# Editing a minibinder against a mycobacterial luciferase-like monooxygenase

The surface covered by this binder was the exposed edge of a β-sheet, along with the helices and loops beside it, on a luciferase-like monooxygenase from Mycobacteriaceae. The 68-residue minibinder laid its first strand along that edge and paired with it through backbone hydrogen bonds. All structures and outcomes here were computed, and none was confirmed by experiment.

Target sequence: MTFLTVNASVAETTEEAQALLLPQLQMMGRLRTGQPLGALDLVEDAEATTMTPQAQAVVASGLRRAVVGSPTEAAEQVRALAEEFDVDEVMINPVGSARRGAEPATATARDTTLELLAKELF

Starting binder: SLKIYALDIKLYKGSPFYPVPEKGKVKILDANDNILETVKYDPDADKSVITKEVEGIEIQIIFYKLKQ

Modelled complex:
């Protein structure tokens, strides 16, 4: 029996959850296509970034594999993944980034992901 | 029944490395996939908070069973 580990971004709206996830997806796109690994971008910077077609394919793949969306959508995704992979333990790795102006050392998007999932699942 | 855990990995500065979480450990890899550090945690504990410094950057790993 194995843990299933999933990257997650959960927000009040699907659009916000996806926006918060984008910087992590782009970081993985850079890593997988041999580009330098750097700090996680702010959401606004990620939204302005143009990636190569190869890196963009990695971004699109990561979006399909993540738990991402509103609390209801994300909870359904967790349950569906647990059933698909026949596991009874799921580990949530929150990976949402920050918007410009967020205080340093805060993790509001990651905390929100965990809080909303807990509220919806339990 | 389904058990849900949080494995929240906080890197307090931008870093040239990334975490790969597994049950009982988090591997910290550089851009070439070399393992810089392996940080263990107890997957059976109710909660674990581990603070580690990797190449001058503080990493905090928080593991707990997710509850309302």
């Amino acid at each position: 029996m194995t843990f299933l580990t999933v990257n997650a971004s959960v927000a009040e709206t699907t659009e916000e959850a996806q926006a918060l996830l984008l910087p992590q997806l782009q970081m993985m796109g850079r890593l997988r296509t041999g580009q330098p690994l750097g700090a996680l971008d702010l959401v606004e910077d990620a939204e302005a970034t143009t990636m190569t077609p190869q890196a963009q394919a990695v971004v699109a793949s990561g979006l399909r594999r993540a738990v991402v969306g509103s609390p209801t959508e994300a909870a359904e995704q967790v349950r569906a993944l647990a059933e698909e992979f026949d596991v009874d333990e799921v580990m949530i790795n929150p990976v949402g980034s920050a918007r410009r102006g967020a205080e340093p050392a805060t993790a509001t998007a990651r905390d929100t992901t965990l809080e909303l999932l807990a509220k919806e699942l339990f | 029944s389904l058990k849900i855990y949080a494995l929240d990995i906080k890197l307090y500065k931008g870093s040239p490395f990334y975490p790969v979480p597994e049950k009982g450990k988090v591997k910290i890899l550089d851009a070439n996939d070399n393992i810089l550090e392996t940080v263990k945690y107890d997957p059976d504990a109710d909660k674990s908070v581990i603070t580690k410094e990797v190449e001058g950057i503080e990493i905090q790993i928080i593991f707990y069973k997710l509850k309302q």

Each design was made from the current lead and compared with it. Residues belong to the binder unless marked as the target's.

## 1. L7Q, P16S and Q68K

L7, on the pairing strand, rested against target M91 and made a backbone hydrogen bond to target I92. In the loops, P16 grazed target L37 and Q68 lay against target F122. The design came out behind in the prediction.

Q7 kept leucine's contacts and added a hydrogen bond to target N93, while Y18 gained one to target R32. Placing a polar amide against methionine may have cost something, but the contacts did not explain the decline.

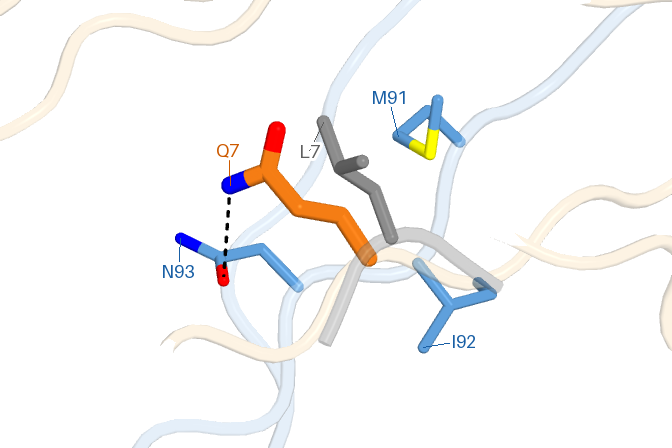
L7Q beside target M91, I92 and N93, with the old side chain gray, the new one orange and target residues blue. Only one of the repeated predictions is pictured each time, with dashes for its possible hydrogen bonds; the discussion ignores those that don't recur across predictions.

## 2. L7G and L66V

These edits shortened L7, next to target M91, and the loop residue L66, which covered target L114, A118 and F122. Predicted affinity decreased sharply.

No reliable binding arrangement emerged. Glycine makes a strand more flexible and valine has less reach than leucine, so either edit could have been responsible.

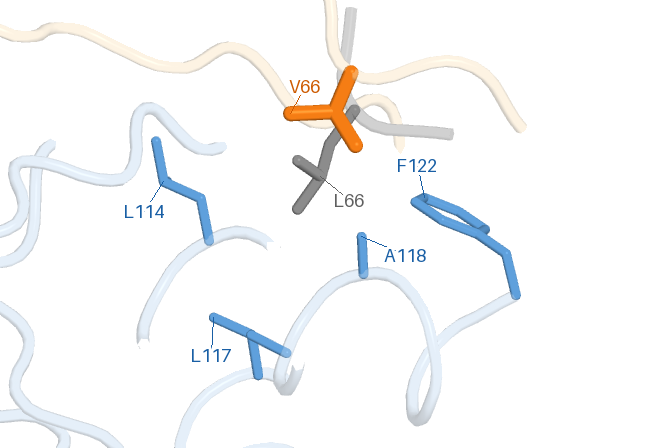
L66V with target L114, L117, A118 and F122.

## 3. A6L, K10W and K23E

On the first strand, A6 touched target L114 and K10 touched target R110. The loop residue K23 lay against target F3 and formed a salt bridge with target E89. The combination was computed to be strongly unfavorable.

The binder could not be placed with confidence. Bulkier side chains may have crowded the strand, and E23 may have been repelled by target E89.

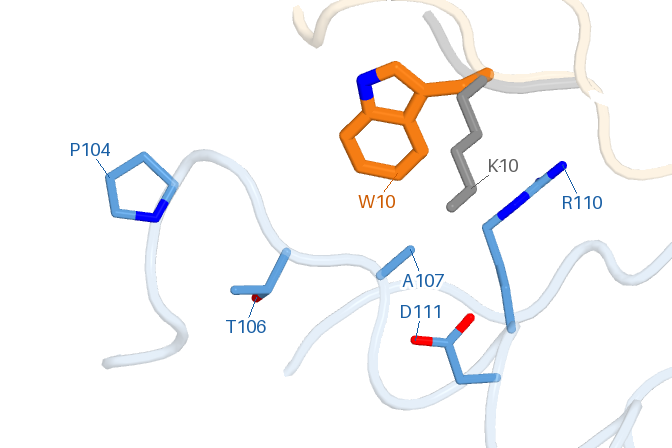
K10W near target P104, T106, A107, R110 and D111.

## 4. D8N and P16T

D8, on the first strand, touched target P94 and formed a salt bridge with target R110, but it also sat near the negative charge of target D111. P16 only skimmed target L37. Predicted affinity increased, and this design became the current lead, carrying both edits forward.

N8 gave up the salt bridge, hydrogen-bonded to target D111 and added contact with target L114. Elsewhere, Y18 bonded to target R32 and P21 met target N93. T16 stayed peripheral, so relief of charge repulsion was a plausible reason, although neither edit was tested alone.

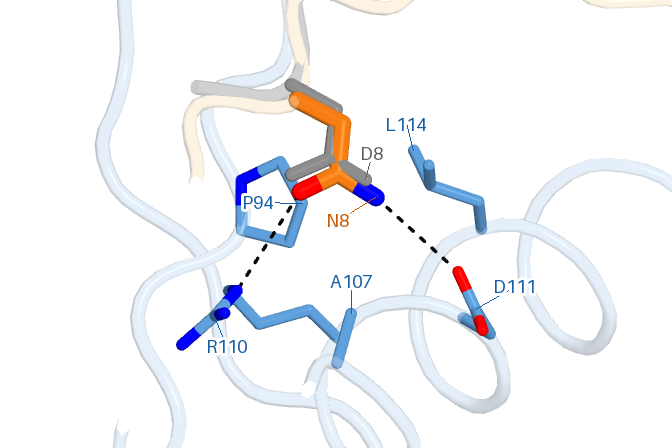
D8N among target P94, R110, D111 and L114.

## 5. K10F and K23N

In the new lead, K10 only brushed target A105 and R110, while K23 still met target F3 and E89. The prediction put this design far behind.

F10 found target A107, and N23 traded its former partners for target M1. N8 also lost its contacts with target D111 and L114. Those losses, along with the missing salt bridge to target E89, probably outweighed the gains.

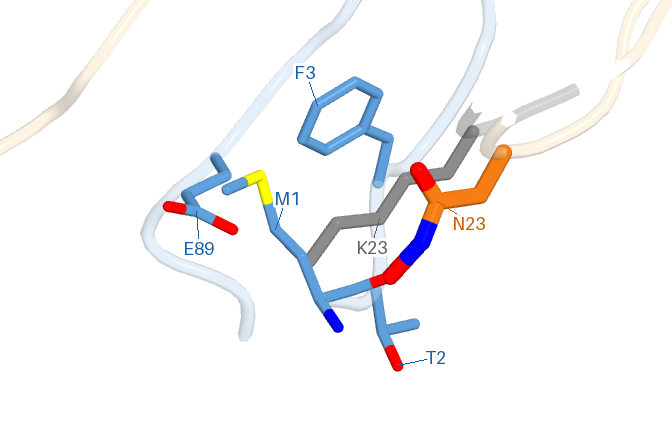
K23N with target M1, T2, F3 and E89.

## 6. S1G, F63V and Q68S

At the chain ends, S1 grazed target D88 and Q68 leaned on target K119. F63, on the last strand, lay against target M91. These edits were computed to be unfavorable.

V63 still reached target M91 and S68 moved to target F122, but N8 lost target P94 and L114. The smaller valine may have supported the interface less well, despite new contacts from L7 and P21.

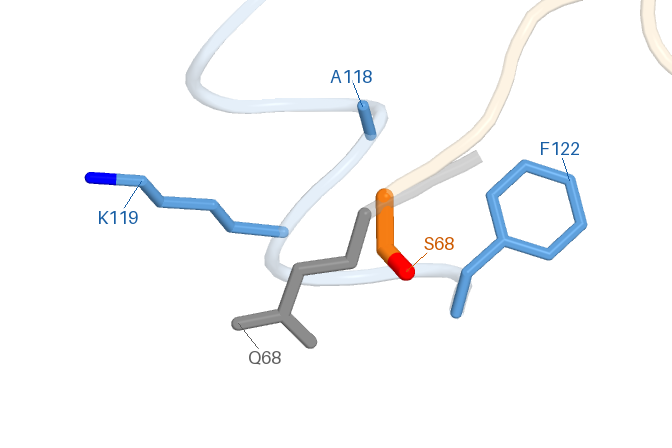
Q68S beside target A118, K119 and F122.

## 7. S1V, Y5F and Y18E

S1 had little contact with target D88. Y5, on the pairing strand, touched target F3 and M91 and hydrogen-bonded to target E89. Y18, on the second strand, covered target M28, L31 and L37 and bonded to target R32. A large decrease in predicted affinity followed.

F5 preserved the packing and strand pairing but lacked the hydroxyl for target E89. E18 retained only target M28. A carboxylate probably suited that greasy patch poorly, though either tyrosine could have mattered.

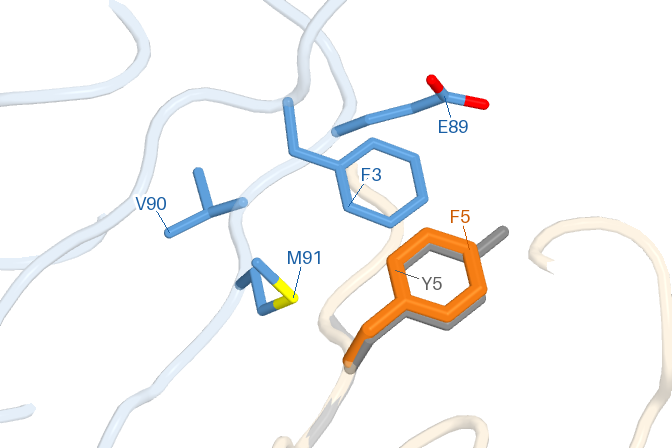
Y5F with target F3, E89, V90 and M91.

## 8. K3R, N8R and G14Q

K3 paired with the backbone of target D88 and V90 and lay along target E89. N8 bonded to target D111, and G14, in a loop, skimmed target A39. This set came out behind the current lead in the prediction.

R3 formed salt bridges with target D88 and E89, R8 formed one with target D111, and Q14 settled against target A39. However, R8 sat near the positive target R110, and Y18 lost its bond to target R32. Like aspartate earlier, arginine at position 8 may have paid for attracting one neighbor by repelling the other.

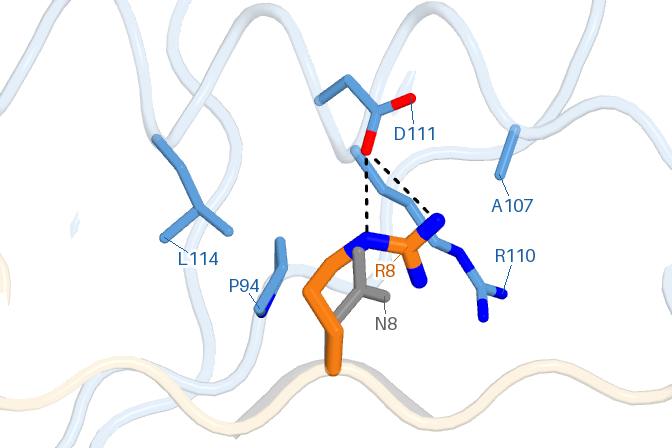
N8R among target P94, R110, D111 and L114.

## 9. I4K and F63L

I4 pointed from the pairing strand toward target I92, L121 and F122, and F63 touched target M91. Together the edits were computed to be highly unfavorable.

The modelled complex was too uncertain to read contacts from. Burying lysine's charge among hydrophobic residues was a likely cause, though F63L could have contributed.

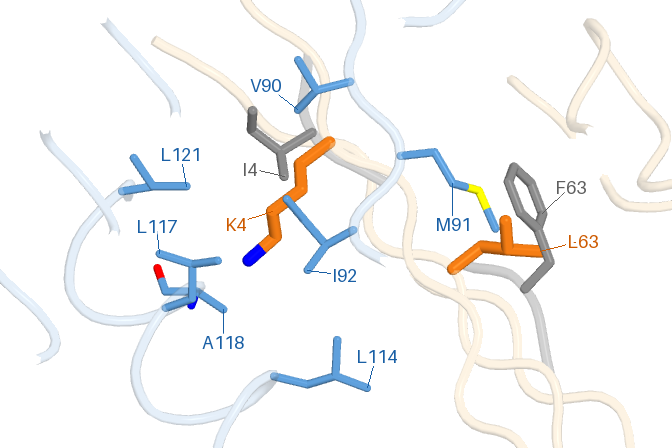
I4K and F63L with target V90, M91, I92, L114 and L121.

## 10. Y5R, K23V and D33Y

Y5 spanned target F3, E89 and M91, and K23 shared target F3 and E89. The loop residue D33 formed a salt bridge with target R32. Predicted affinity decreased steeply.

R5 gained a salt bridge to target E89 but left target F3. V23 and Y33 kept neither of the old salt bridges, resting on target F3 and L31 respectively, and Y18 lost its bond to target R32. The new ion pair apparently could not make up the difference.

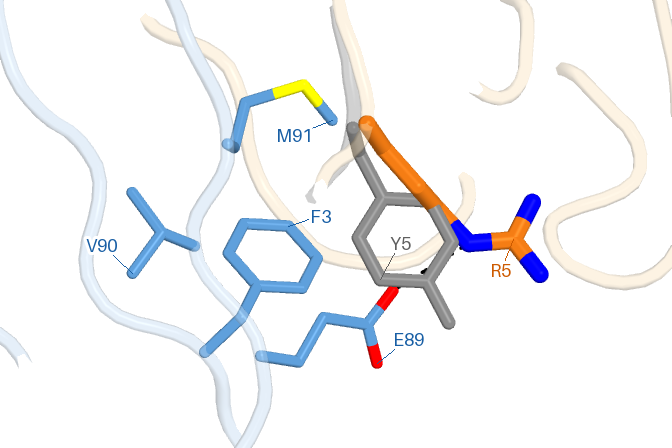
Y5R beside target F3, E89, V90 and M91.

## 11. K13P, Y18E and K23G

K13, in a loop, brushed target A105. Y18 covered the patch around target L31, and K23 engaged target F3 and E89. The design finished far behind in the prediction.

E18 made a salt bridge with target R32 but lost tyrosine's hydrophobic contacts, while P13 and G23 made little or no contact. This again suggested that charge was a poor substitute for the ring at position 18, although the loop edits clouded the comparison.

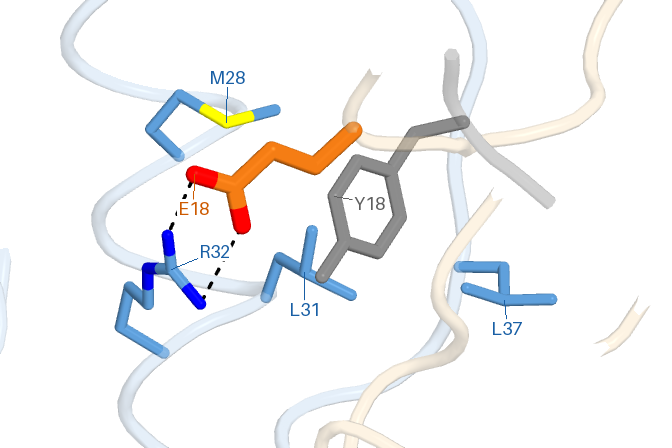
Y18E with target M28, L31, R32 and L37.

## 12. L2F, Y18R and L66V

L2, just before the first strand, touched target A82 and D88. Y18 lay across target M28, L31 and L37, and L66 across target L114, L117, A118 and F122. The computed effect was very unfavorable.

F2 extended its reach to target V78, R79 and V90. Meanwhile R18 kept only target L31, V66 kept only target F122, and D33 lost its salt bridge. Thinner coverage of both hydrophobic patches probably outweighed anything phenylalanine added.

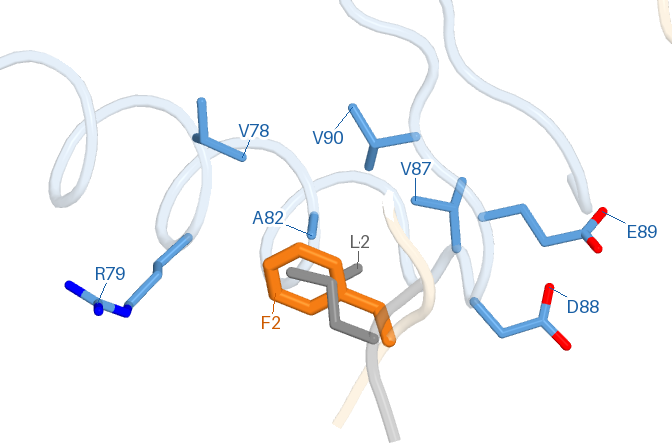
L2F near target V78, R79, A82, D88 and V90.

## 13. A31G, Y41L and L66M

All three positions were in loops. A31 grazed target L31, Y41 grazed target M91, and L66 covered target L114, L117, A118 and F122. This design came out ahead in the prediction and became the current lead, adding its edits to D8N and P16T.

L41 now packed against target M91, M66 kept all of leucine's partners, and G31 stayed at the margin. A closer fit at position 41 or 66 could have explained the gain, but no edit was isolated.

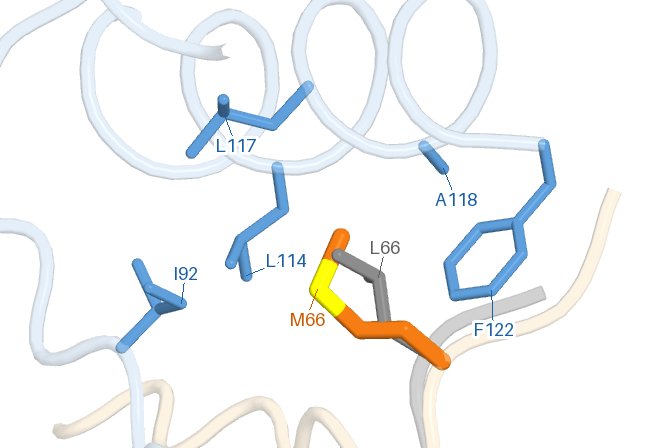
L66M with target I92, L114, L117, A118 and F122.

## 14. L2K and K23W

In this lead, L2 lay against target A82 and D88, and K23 against target F3. Predicted affinity decreased.

K2 gained a salt bridge with target D86 and a hydrogen bond to the backbone of target V87, while W23 touched target M1 and F3. However, Y5 and Y18 lost their hydrogen bonds to target E89 and R32, which may have mattered more than additions at the rim.

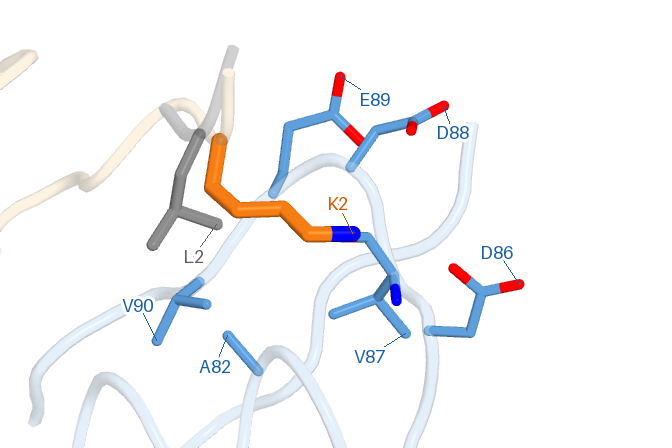
L2K beside target A82, D86, V87 and D88.

## 15. N8L and E22K

N8 hydrogen-bonded to target D111 and touched target L114. E22, on the second strand, scarcely reached target F3 and M91. Predicted affinity was essentially unchanged, and the current lead was kept.

L8 rested against target R110 and L114, while K10 lost the salt bridge it had made with target D111 in the lead. Packing may have offset the polar losses, suggesting that asparagine's hydrogen bond was replaceable.

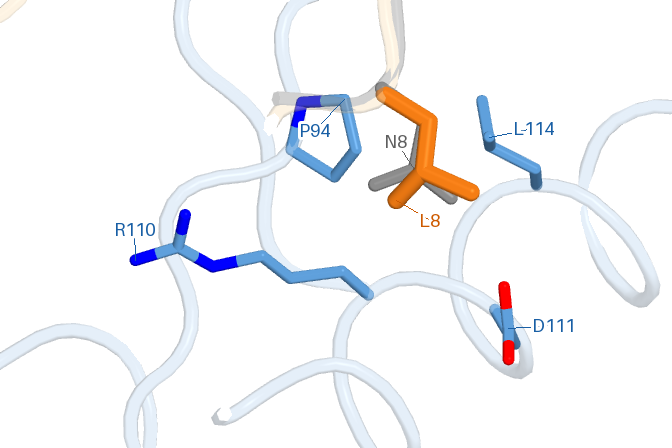
N8L among target P94, R110, D111 and L114.

## 16. G31W and Q68E

G31 lightly touched target L31 and L37, and Q68 rested on target F122. The pair was computed to be unfavorable.

W31 packed against target L37 and E68 stayed on target F122, but Y18 lost target M28 and Y5 lost its hydrogen bond to target E89. Tryptophan's bulk or the added negative charge might have disturbed the fit.

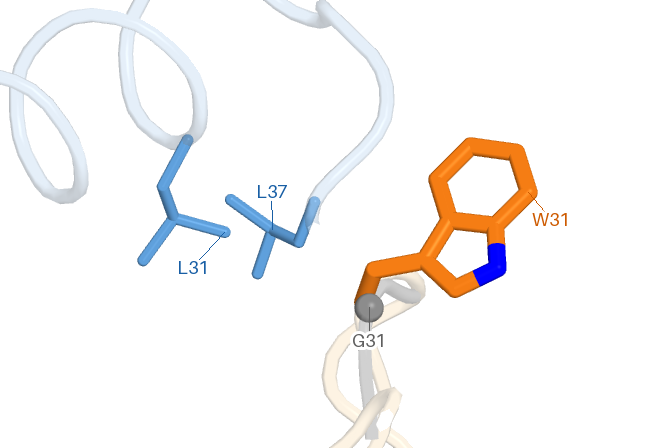
G31W next to target L31 and L37.

## 17. L7M, S15K and M66L

L7 sat against target M91, the loop residue S15 skimmed target G38 and A39, and M66 covered target L114, L117, A118 and F122. In the prediction, this design fell far behind.

The binder shifted on the target. M7 kept its backbone pairing but lost target M91, K15 had no consistent partner, and L66 lay on target L121 and F122. Y18 came away from target M28, L31 and R32. Earlier leads had carried L66, so the other edits or their combination seemed the likelier cause.

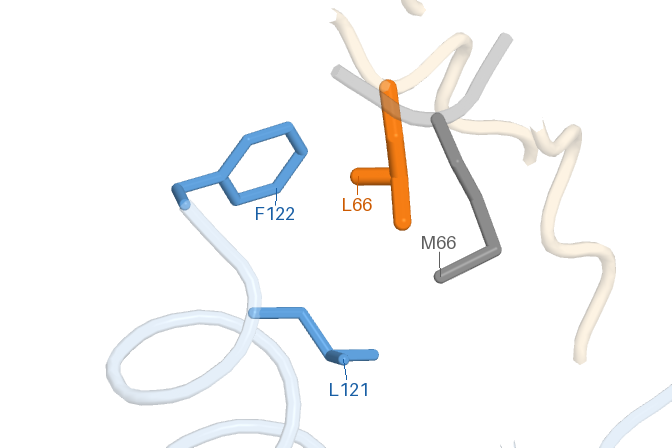
M66L near target L121 and F122, with the old binder laid onto the new pose.

## The final design and what the predictions favored

Design 13 was the best overall. With D8N, P16T, A31G, Y41L and L66M, it came out far ahead of the starting binder in the prediction.

Final binder: SLKIYALNIKLYKGSTFYPVPEKGKVKILDGNDNILETVKLDPDADKSVITKEVEGIEIQIIFYKMKQ

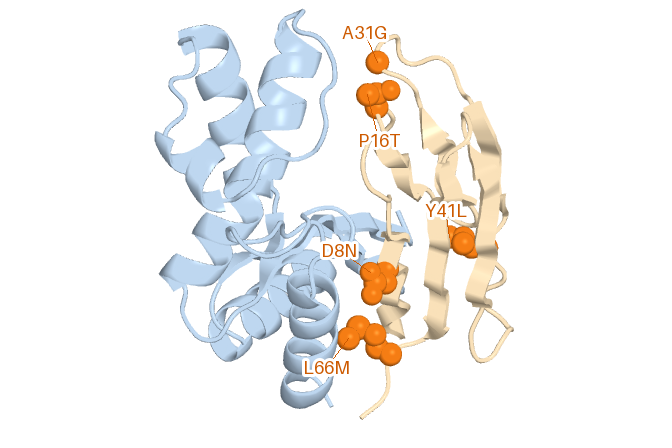
The whole final complex, with the target pale blue, the binder pale orange and side chains that differ from the start as orange spheres.

The predictions favored a binder that extended the target's sheet, with the backbone of K3, Y5 and L7 paired to target D88, V90 and I92. Hydrophobic side chains flanked that strand. I4, A6 and M66 covered the surface around target L114, L121 and F122, while L7, L41 and F63 gathered around target M91. Tyrosine suited positions 5 and 18, where it combined packing with hydrogen bonds to target E89 and R32.

A neutral residue appeared preferable at position 8, beside the opposite charges of target R110 and D111. The best design placed its salt bridges elsewhere, from K10 to target D111 and from D33 to target R32. It also kept K23 beside target F3, and every design that replaced this lysine came out behind.

Because the edits came in groups, these preferences remained inferences. Taken together, the predictions argued against charges at positions 4 and 18, glycine in the pairing strand, and shortening position 63 or 66 to valine. They favored preserving the existing packing and hydrogen bonds over trading them for extra salt bridges or bulk at the rim.